Fifteen Residues or One: Reading a Minibinder's Interface Edit by Edit

The target is a putative 3-methyladenine DNA glycosylase from the Terrabacteria group.

Target sequence: MTVLKKSFYLKDTLDVARELLGCVLCRRINDEILRGVIVETEAYTQDDPACHAYKGITERSKVMFEDGGISYVYFIYGMHFCFNAVTEKKNHGCAVLIRALEPLDKSLKTNGPSRLCKAFSITKDLNGIDITTNKSDIWIEKGFKPDNITSAKRIGIKEGADYMRRFYIEGNKWVSKK
Starting binder, a 63-residue minibinder: QIVDDEPPYKLLGTYEDKDGIKYNIYYDPEDPDDPIYPAQPIADPEDAKYINLEELKDLKLIQ

Folding the sequences together gives this model.
């Protein structure tokens, strides 16, 4: 299995969001590796009012301004973590949110961004991690190219709500919302 | 944002570990048999983590 290299993440954020579909999120916990096929993503670019980086660098958003190929994990109200891949080159606050996985272990519930973090034990400890190497505890591997990708509005945002920047594998039952 | 697809976690209780650190522990009422519990330190909520049933049994319920 081929780990996605830094050059993959330095591309345009919307392209990365589409191309991550069918790739495999890998999570090392002790001696085990959990795997899930990425089936739903959302793109966030710095010029987008829904993006955490929209108003520039903050203590929370500073990770997004690094070169692509690192994780951005944040905590939100209600005991929820969200996992993102930072994209584009340094000083461009852009990221792709991973919203859902089809898990290799079918007992796992990964049909939503908070659910997948719980299932894969993803917390703030995995913020700012190099995801371009399998020496890390979280990374993404090359997978298959889906035949049937759908573009849709993003979930749970107010400004920029009409932008078609959520992407998912159509018909996949792990997609969080259709 | 993830508002529409978030588990509706409910407070299970407030617990204390052997070092005196206090946690609010939650469960998913839509999946009550899930053995994984979100645990949020009261003093530093962003250091939240997930614990399993064995770890929960090692904590002392205080509220």
């Amino acid at each position: 299995m081929t780990v996605l290299k830094k050059s993959f993440y330095l591309k345009d954020t919307l392209d990365v969001a589409r191309e991550l579909l069918g790739c495999v999120l890998c999570r090392r916990i002790n001696d085990e590796i959990l795997r899930g096929v990425i089936v739903e993503t959302e793109a966030y670019t710095q010029d987008d009012p829904a993006c955490h980086a929209y108003k520039g660098i903050t203590e929370r958003s500073k990770v997004m301004f690094e070169d692509g190929g690192i994780s951005y994990v944040y905590f939100i109200y209600g005991m929820h973590f969200c996992f993102n891949a930072v994209t584009e080159k340094k000083n461009h606050g852009c990221a792709v949110l991973i919203r859902a996985l089809e898990p290799l272990d079918k007992s796992l519930k990964t049909n939503g961004p908070s659910r997948l973090c719980k299932a894969f034990s993803i917390t703030k400890d995995l913020n700012g991690i190099d995801i371009t190497t399998n020496k890390s505890d979280i990374w993404i591997e090359k997978g298959f190219k889906p035949d049937n990708i759908t573009s849709a509005k993003r979930i749970g945002i107010k400004e920029g709500a009409d932008y078609m920047r959520r992407f998912y594998i159509e018909g996949n039952k792990w997609v969080s919302k259709k | 944002q993830i508002v529409d697809d978030e588990p509706p976690y409910k407070l299970l209780g407030t617990y204390e570990d052997k070092d005196g650190i206090k946690y609010n522990i939650y469960y998913d009422p839509e999946d009550p048999d899930d053995p994984i519990y979100p645990a949020q330190p009261i003093a530093d909520p962003e250091d939240a983590k997930y614990i399993n049933l064995e770890e929960l049994k090692d904590l002392k319920l205080i509220q």

Both the structures and the binding outcomes described here were computed from modelled complexes of target and binder, not measured.

The first variant combined I2V and P38V, both in the binder. Ile2, in a loop near the binder's start, only grazed the target's Ile76 and Arg99, while Pro38, on a strand, packed against the target's Met79. Together the edits were predicted to diminish binding, so the starting design remained the baseline. The variant's placement on the target was too uncertain to read contacts from, and the result can't be divided between the two edits. Both replacements stay hydrophobic, so a loss of greasy character is not an obvious explanation.

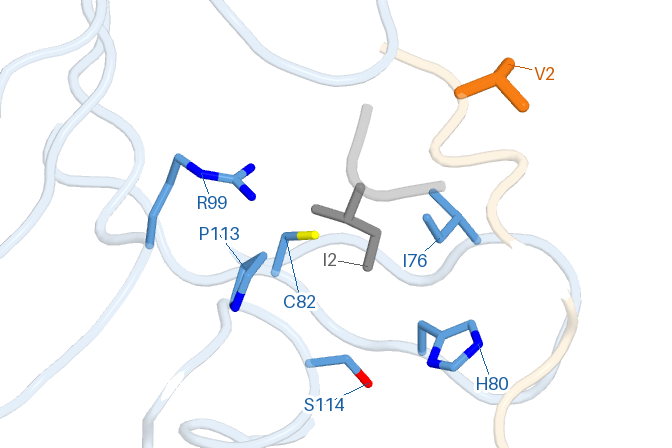
I2V in close-up, with the old side chain gray, the new one orange and the target's Ile76, His80, Cys82, Arg99, Pro113 and Ser114 blue; the variant is laid onto the earlier design's pose. The close-ups each come from a single predicted structure, whose polar contacts are dashed; a bond that most other predictions lack is treated as absent in the text.

Next came E6Y. Glu6 sat in the binder's leading loop and made only slight contact with the target's His80. The edit was expected to enhance affinity, and the variant became the new baseline. Tyr6 packed against the target's Ile76, His80 and Ser114. A likely reason is that a broad aromatic ring covers more of this surface than a small charged side chain. The gain came even though the binder's Glu30 lost its salt bridge with the target's Arg115.

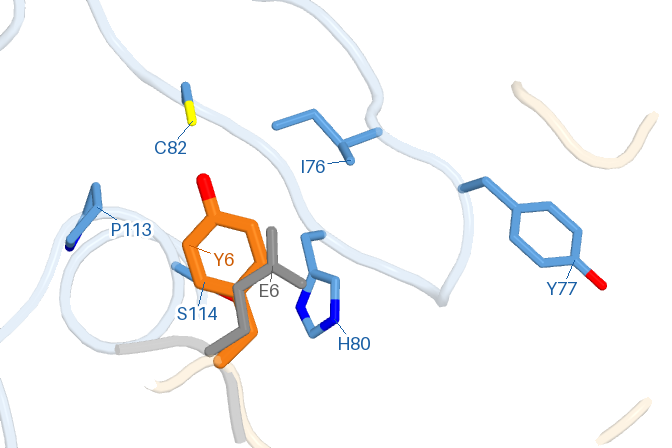
E6Y in close-up, with the target's Ile76, Tyr77, His80, Cys82, Pro113 and Ser114.

Y26D changed a strand residue of the binder. In the baseline, Tyr26 packed its ring against the target's Met79. The variant was inferior by the score, and the baseline stayed put. Asp26 instead hydrogen-bonded to the target's His80 and lay against it, but the binder shifted in the model, and Tyr6 lost its packing on Ile76 and His80. A small charged side chain is probably a poor substitute for an aromatic one beside methionine.

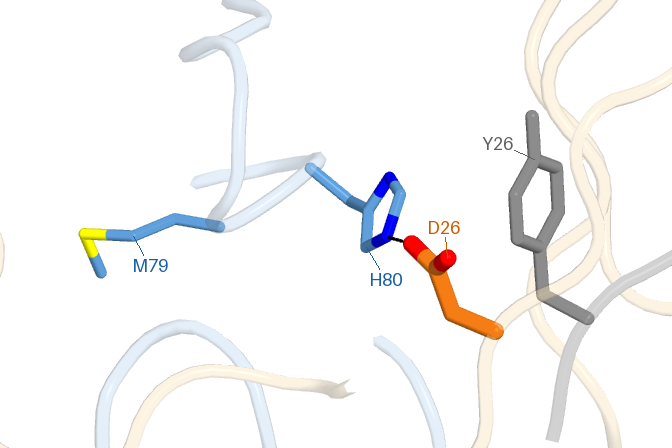
Y26D in close-up, with the target's Met79 and His80.

V3I added a little bulk to the binder's leading loop, where Val3 made only marginal contact with the target's Ile155 and Lys178. It was predicted to diminish binding and was not carried forward. Ile3 merely brushed Ile76. Elsewhere, Tyr6 no longer packed on Ile76, Pro7 came away from Arg115, and the backbone hydrogen bond from Ile36 to the target's Lys118 disappeared. The larger side chain may have disturbed its neighbours without earning a useful contact itself.

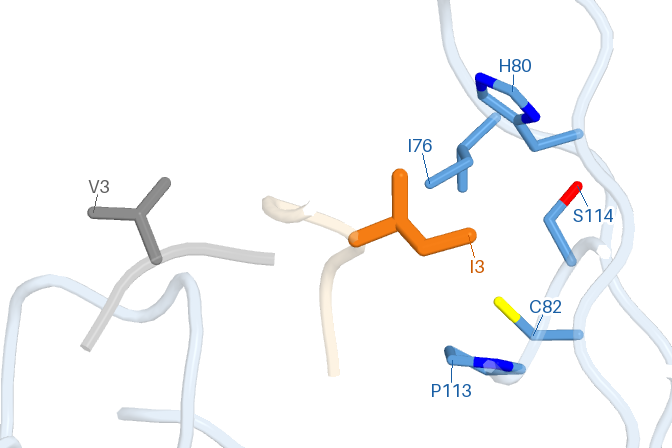
V3I in close-up, with the old binder laid onto the new pose and the target's Ile76, His80, Cys82, Pro113 and Ser114 shown.

Y9Q affected another loop residue of the binder. Tyr9 had packed against the target's Met79, His80 and Lys118. The variant ranked lower than the baseline, which again stayed in place. Gln9 was hardly idle: its backbone hydrogen-bonded with the backbone of Gly78, its side chain hydrogen-bonded to the backbone of Met79, and it still packed on Met79 and His80. But the Lys118 contact was gone and the pose had moved. The new polar contacts apparently did not repay the loss of the aromatic ring.

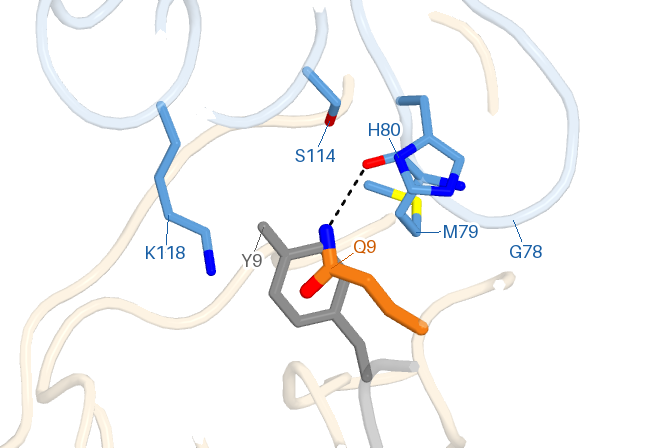
Y9Q in close-up, with the target's Gly78, Met79, His80, Ser114 and Lys118.

P38F and A39N were made together on one binder strand. Pro38 packed against the target's Met79, and Ala39 touched the same residue lightly. The pair was predicted to be severely damaging, and the baseline was kept. No dependable placement emerged for the variant, so its contacts offer no explanation. One possibility is that the greater size of both side chains was hard to fit here, but the two effects cannot be separated.

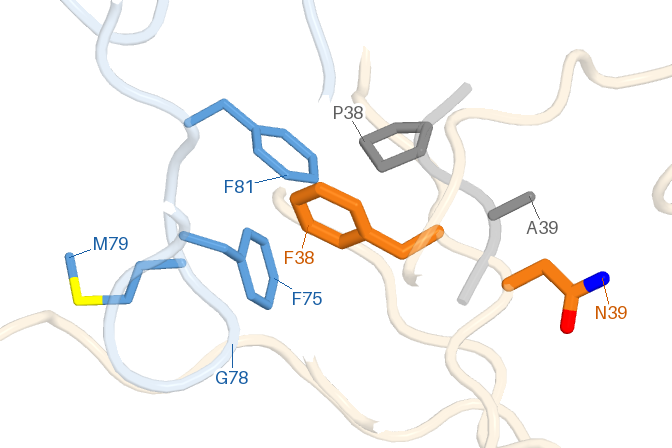
P38F and A39N in close-up, with the target's Phe75, Gly78, Met79 and Phe81.

D5E and A48V paired a loop residue near the binder's start with one in a later loop. Asp5 formed a salt bridge with the target's Arg115, accepted a place beside Lys178 and hydrogen-bonded to Arg115 through its backbone. Ala48 packed on Met79 and Phe81. Together the edits were predicted to boost binding, and the variant became the baseline. Glu5 now bridged to Arg99 and packed on Pro113 and Ile155, while Val48 packed on Phe75 and Phe81. The longer acid probably reached a different arginine, and the larger hydrophobic side chain probably suited the phenylalanines, though neither edit can claim the gain alone.

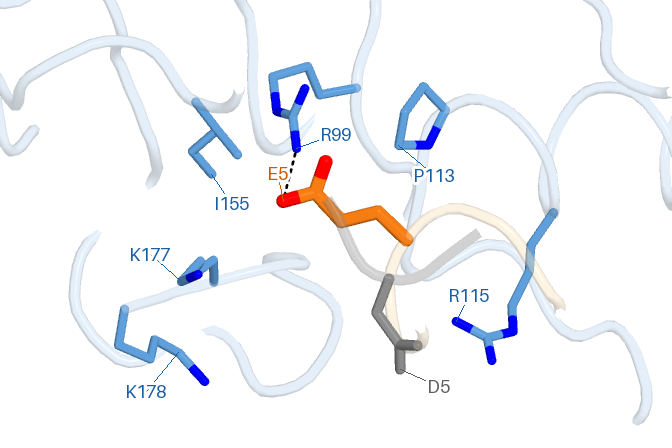
D5E in close-up, with the target's Arg99, Pro113, Arg115, Ile155, Lys177 and Lys178.

Y26D was then tried on this new baseline, where the binder's Tyr26 still packed on the target's Met79. It was again expected to reduce affinity, and was dropped. Asp26 hydrogen-bonded to His80, as before, while the pose shifted and Tyr6 lost its packing on Tyr77 and His80. The changed surroundings had not made the swap from aromatic to acid any more acceptable.

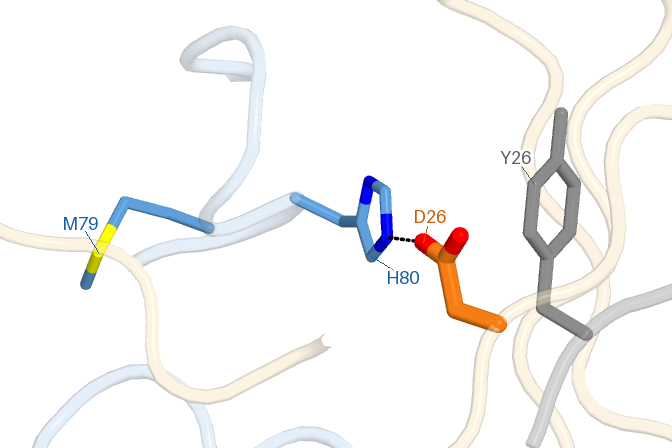
Y26D on the updated baseline, with the target's Met79 and His80.

V3F was combined with I36E. In the binder, Val3 made slight contact with the target's Arg115, while Ile36, in a loop, packed on Lys118 and hydrogen-bonded to it through its backbone. The variant ranked far lower, leaving the baseline unchanged. Its modelled placement was not reliable enough to show what replaced those contacts. On charge alone, a glutamate near Lys118 might have looked attractive, but the combined result gives no support for it, nor does it show which edit did the harm.

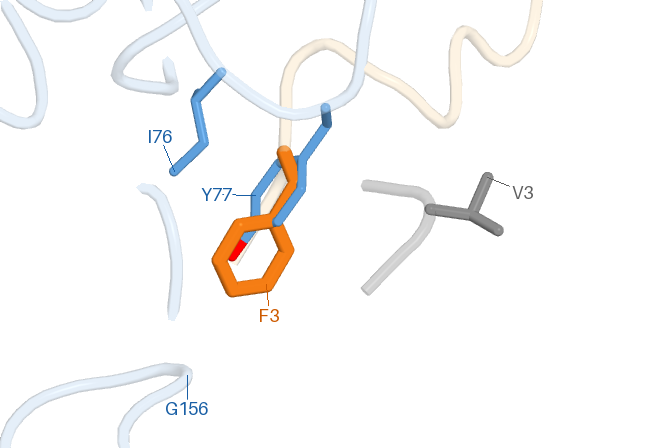
V3F in close-up, laid onto the earlier design's pose, with the target's Ile76, Tyr77 and Gly156.

V3G took the same loop position in the other direction, removing the side chain of a valine that only skimmed Arg115. This variant was superior by the score and became the baseline. Gly3 itself made no lasting contact with the target, but the neighbouring Ile2 now packed on Tyr77. Perhaps the smaller residue let the loop settle better; the contacts hint at this without proving it.

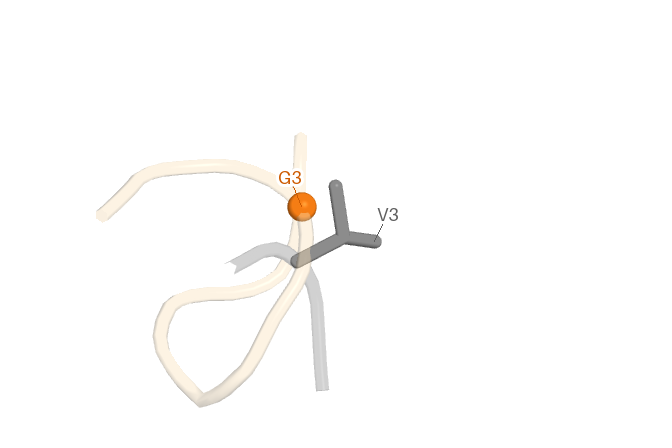
V3G in close-up; no target residue lies close enough to be drawn.

Y6E restored the starting design's residue at position 6 of the binder. By now Tyr6 packed against the target's Tyr77, His80, Cys82, Pro113 and Ser114. The edit was predicted to be severely damaging, and the baseline held. Glu6 packed on Gly112, Pro113 and Ser114, and its side chain hydrogen-bonded to the backbones of Ser114 and Arg115. Even so, contact with Tyr77, His80 and Cys82 was gone, which suggests that the ring's broad packing mattered more than these polar contacts.

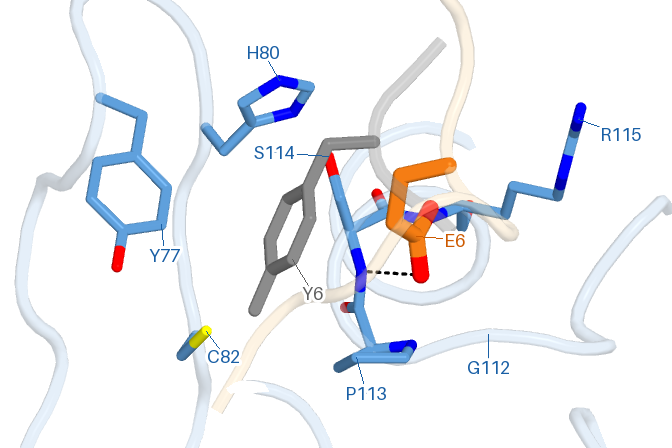
Y6E in close-up, with the target's Tyr77, His80, Cys82, Gly112, Pro113, Ser114 and Arg115.

Y6L came with D34T. Tyr6 had the same five packing partners, and the binder's Asp34 formed a salt bridge with the target's Lys118. The pair was expected to reduce affinity and went no further. Leu6 kept only Tyr77 and His80, while Thr34 barely met Ser107. Threonine has no charge with which to hold Lys118, and leucine is smaller than tyrosine, so either loss could have contributed.

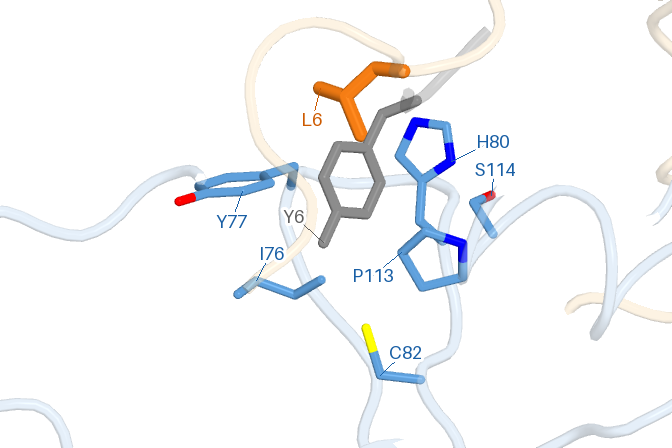
Y6L in close-up, with the target's Ile76, Tyr77, His80, Cys82, Pro113 and Ser114.

Y26D was also tested on the baseline carrying Gly3, with Tyr26 once more packed on Met79. It ranked far lower and was not kept. The hydrogen bond from Asp26 to His80 returned, but so did the shift in pose, and Ile2 and Tyr6 both lost their packing on Tyr77. The aromatic contact again looked like the better choice.

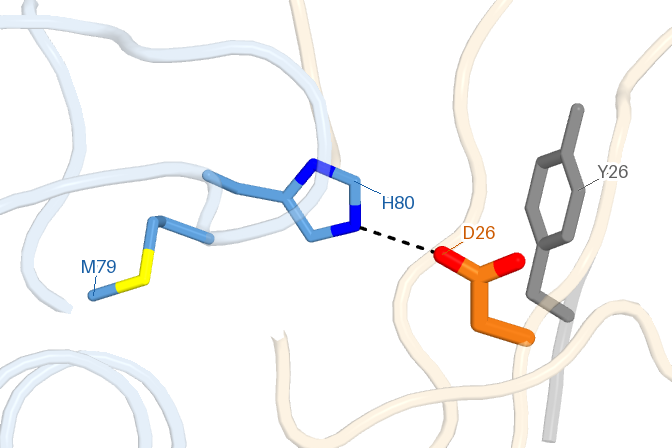
Y26D on the baseline with Gly3, with the target's Met79 and His80.

Y6Q replaced the binder's Tyr6, and its five packing partners, with an uncharged polar side chain. The variant was predicted to diminish binding strongly, so the baseline survived. Gln6 packed only on His80, and Pro7 lost its backbone hydrogen bond to the same target residue. Removing the negative charge of glutamate was evidently not enough; the missing aromatic surface is the likelier problem.

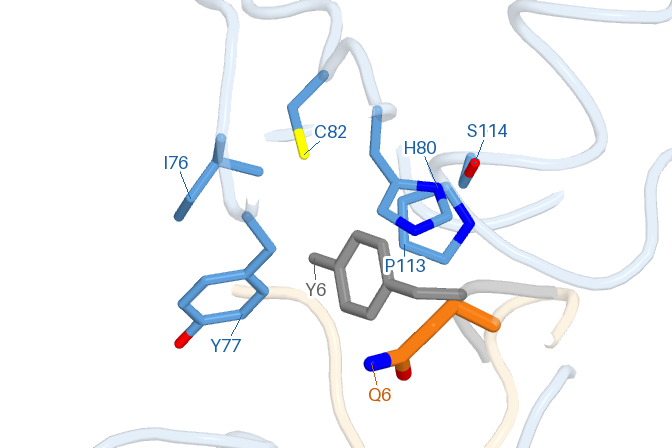
Y6Q in close-up, with the target's Ile76, Tyr77, His80, Cys82, Pro113 and Ser114.

Y6M put a flexible hydrophobic side chain in the place of Tyr6, which still packed on Tyr77, His80, Cys82, Pro113 and Ser114. It was inferior by the score, and the baseline stood. Met6 held on to Tyr77 and His80 only. The binder's Asp28 and Glu30 gained salt bridges with Arg115, but Asp31 lost its own with Lys109. Hydrophobicity alone apparently could not replace the ring.

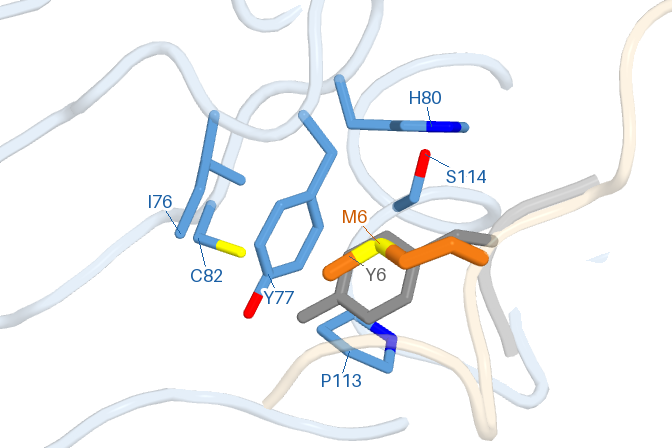
Y6M in close-up, with the target's Ile76, Tyr77, His80, Cys82, Pro113 and Ser114.

The best design overall was therefore the one carrying V3G, D5E, E6Y and A48V, and it was predicted to bind far better than the starting design.

Final binder sequence: QIGDEYPPYKLLGTYEDKDGIKYNIYYDPEDPDDPIYPAQPIADPEDVKYINLEELKDLKLIQ

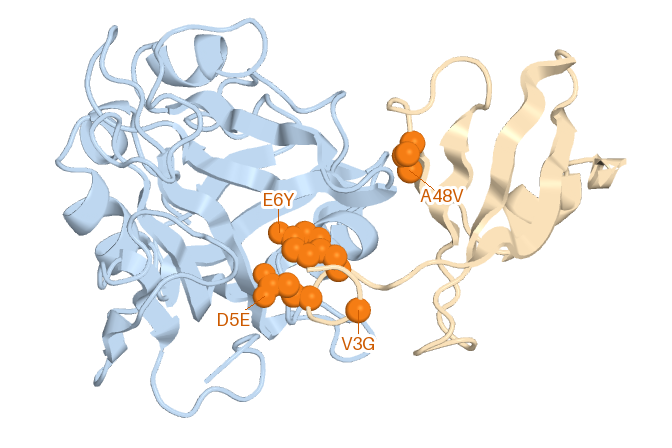
The whole final complex, with the target pale blue, the binder pale orange and the side chains that differ from the start shown as orange spheres.

What does this target want from a binder? Above all, the predictions favor an aromatic residue at position 6, set against Tyr77, His80, Cys82, Pro113 and Ser114. Tyrosine outranked glutamate and glutamine by a wide margin and methionine by a plain one; leucine also fell short, though alongside D34T. Tyrosines at positions 9 and 26 are favored too, around Met79 and His80. New hydrogen bonds did not rescue Y9Q or any of the three Y26D variants.

Position 3 favors smallness: glycine beat valine, isoleucine did worse, and phenylalanine failed in company with I36E. At position 38, keeping proline against Met79 is the cautious choice, since both replacements did worse, but each came with another edit. Glu5 and Val48 are a favored pair, offering a charge for Arg99 and a hydrophobic side chain for Phe75 and Phe81, with their separate shares unknown.

Around the edge, the target's lysines suit acidic partners: in the final model Asp31 meets Lys109, Asp34 meets Lys118 and Glu46 meets Lys124. Of these, only Asp34 was altered, and never alone. Ile36 also lies on Lys118, and its replacement by glutamate was tested only with V3F, so keeping it is prudent rather than proven. The thing to avoid is trading broad aromatic packing at the center for a few polar contacts.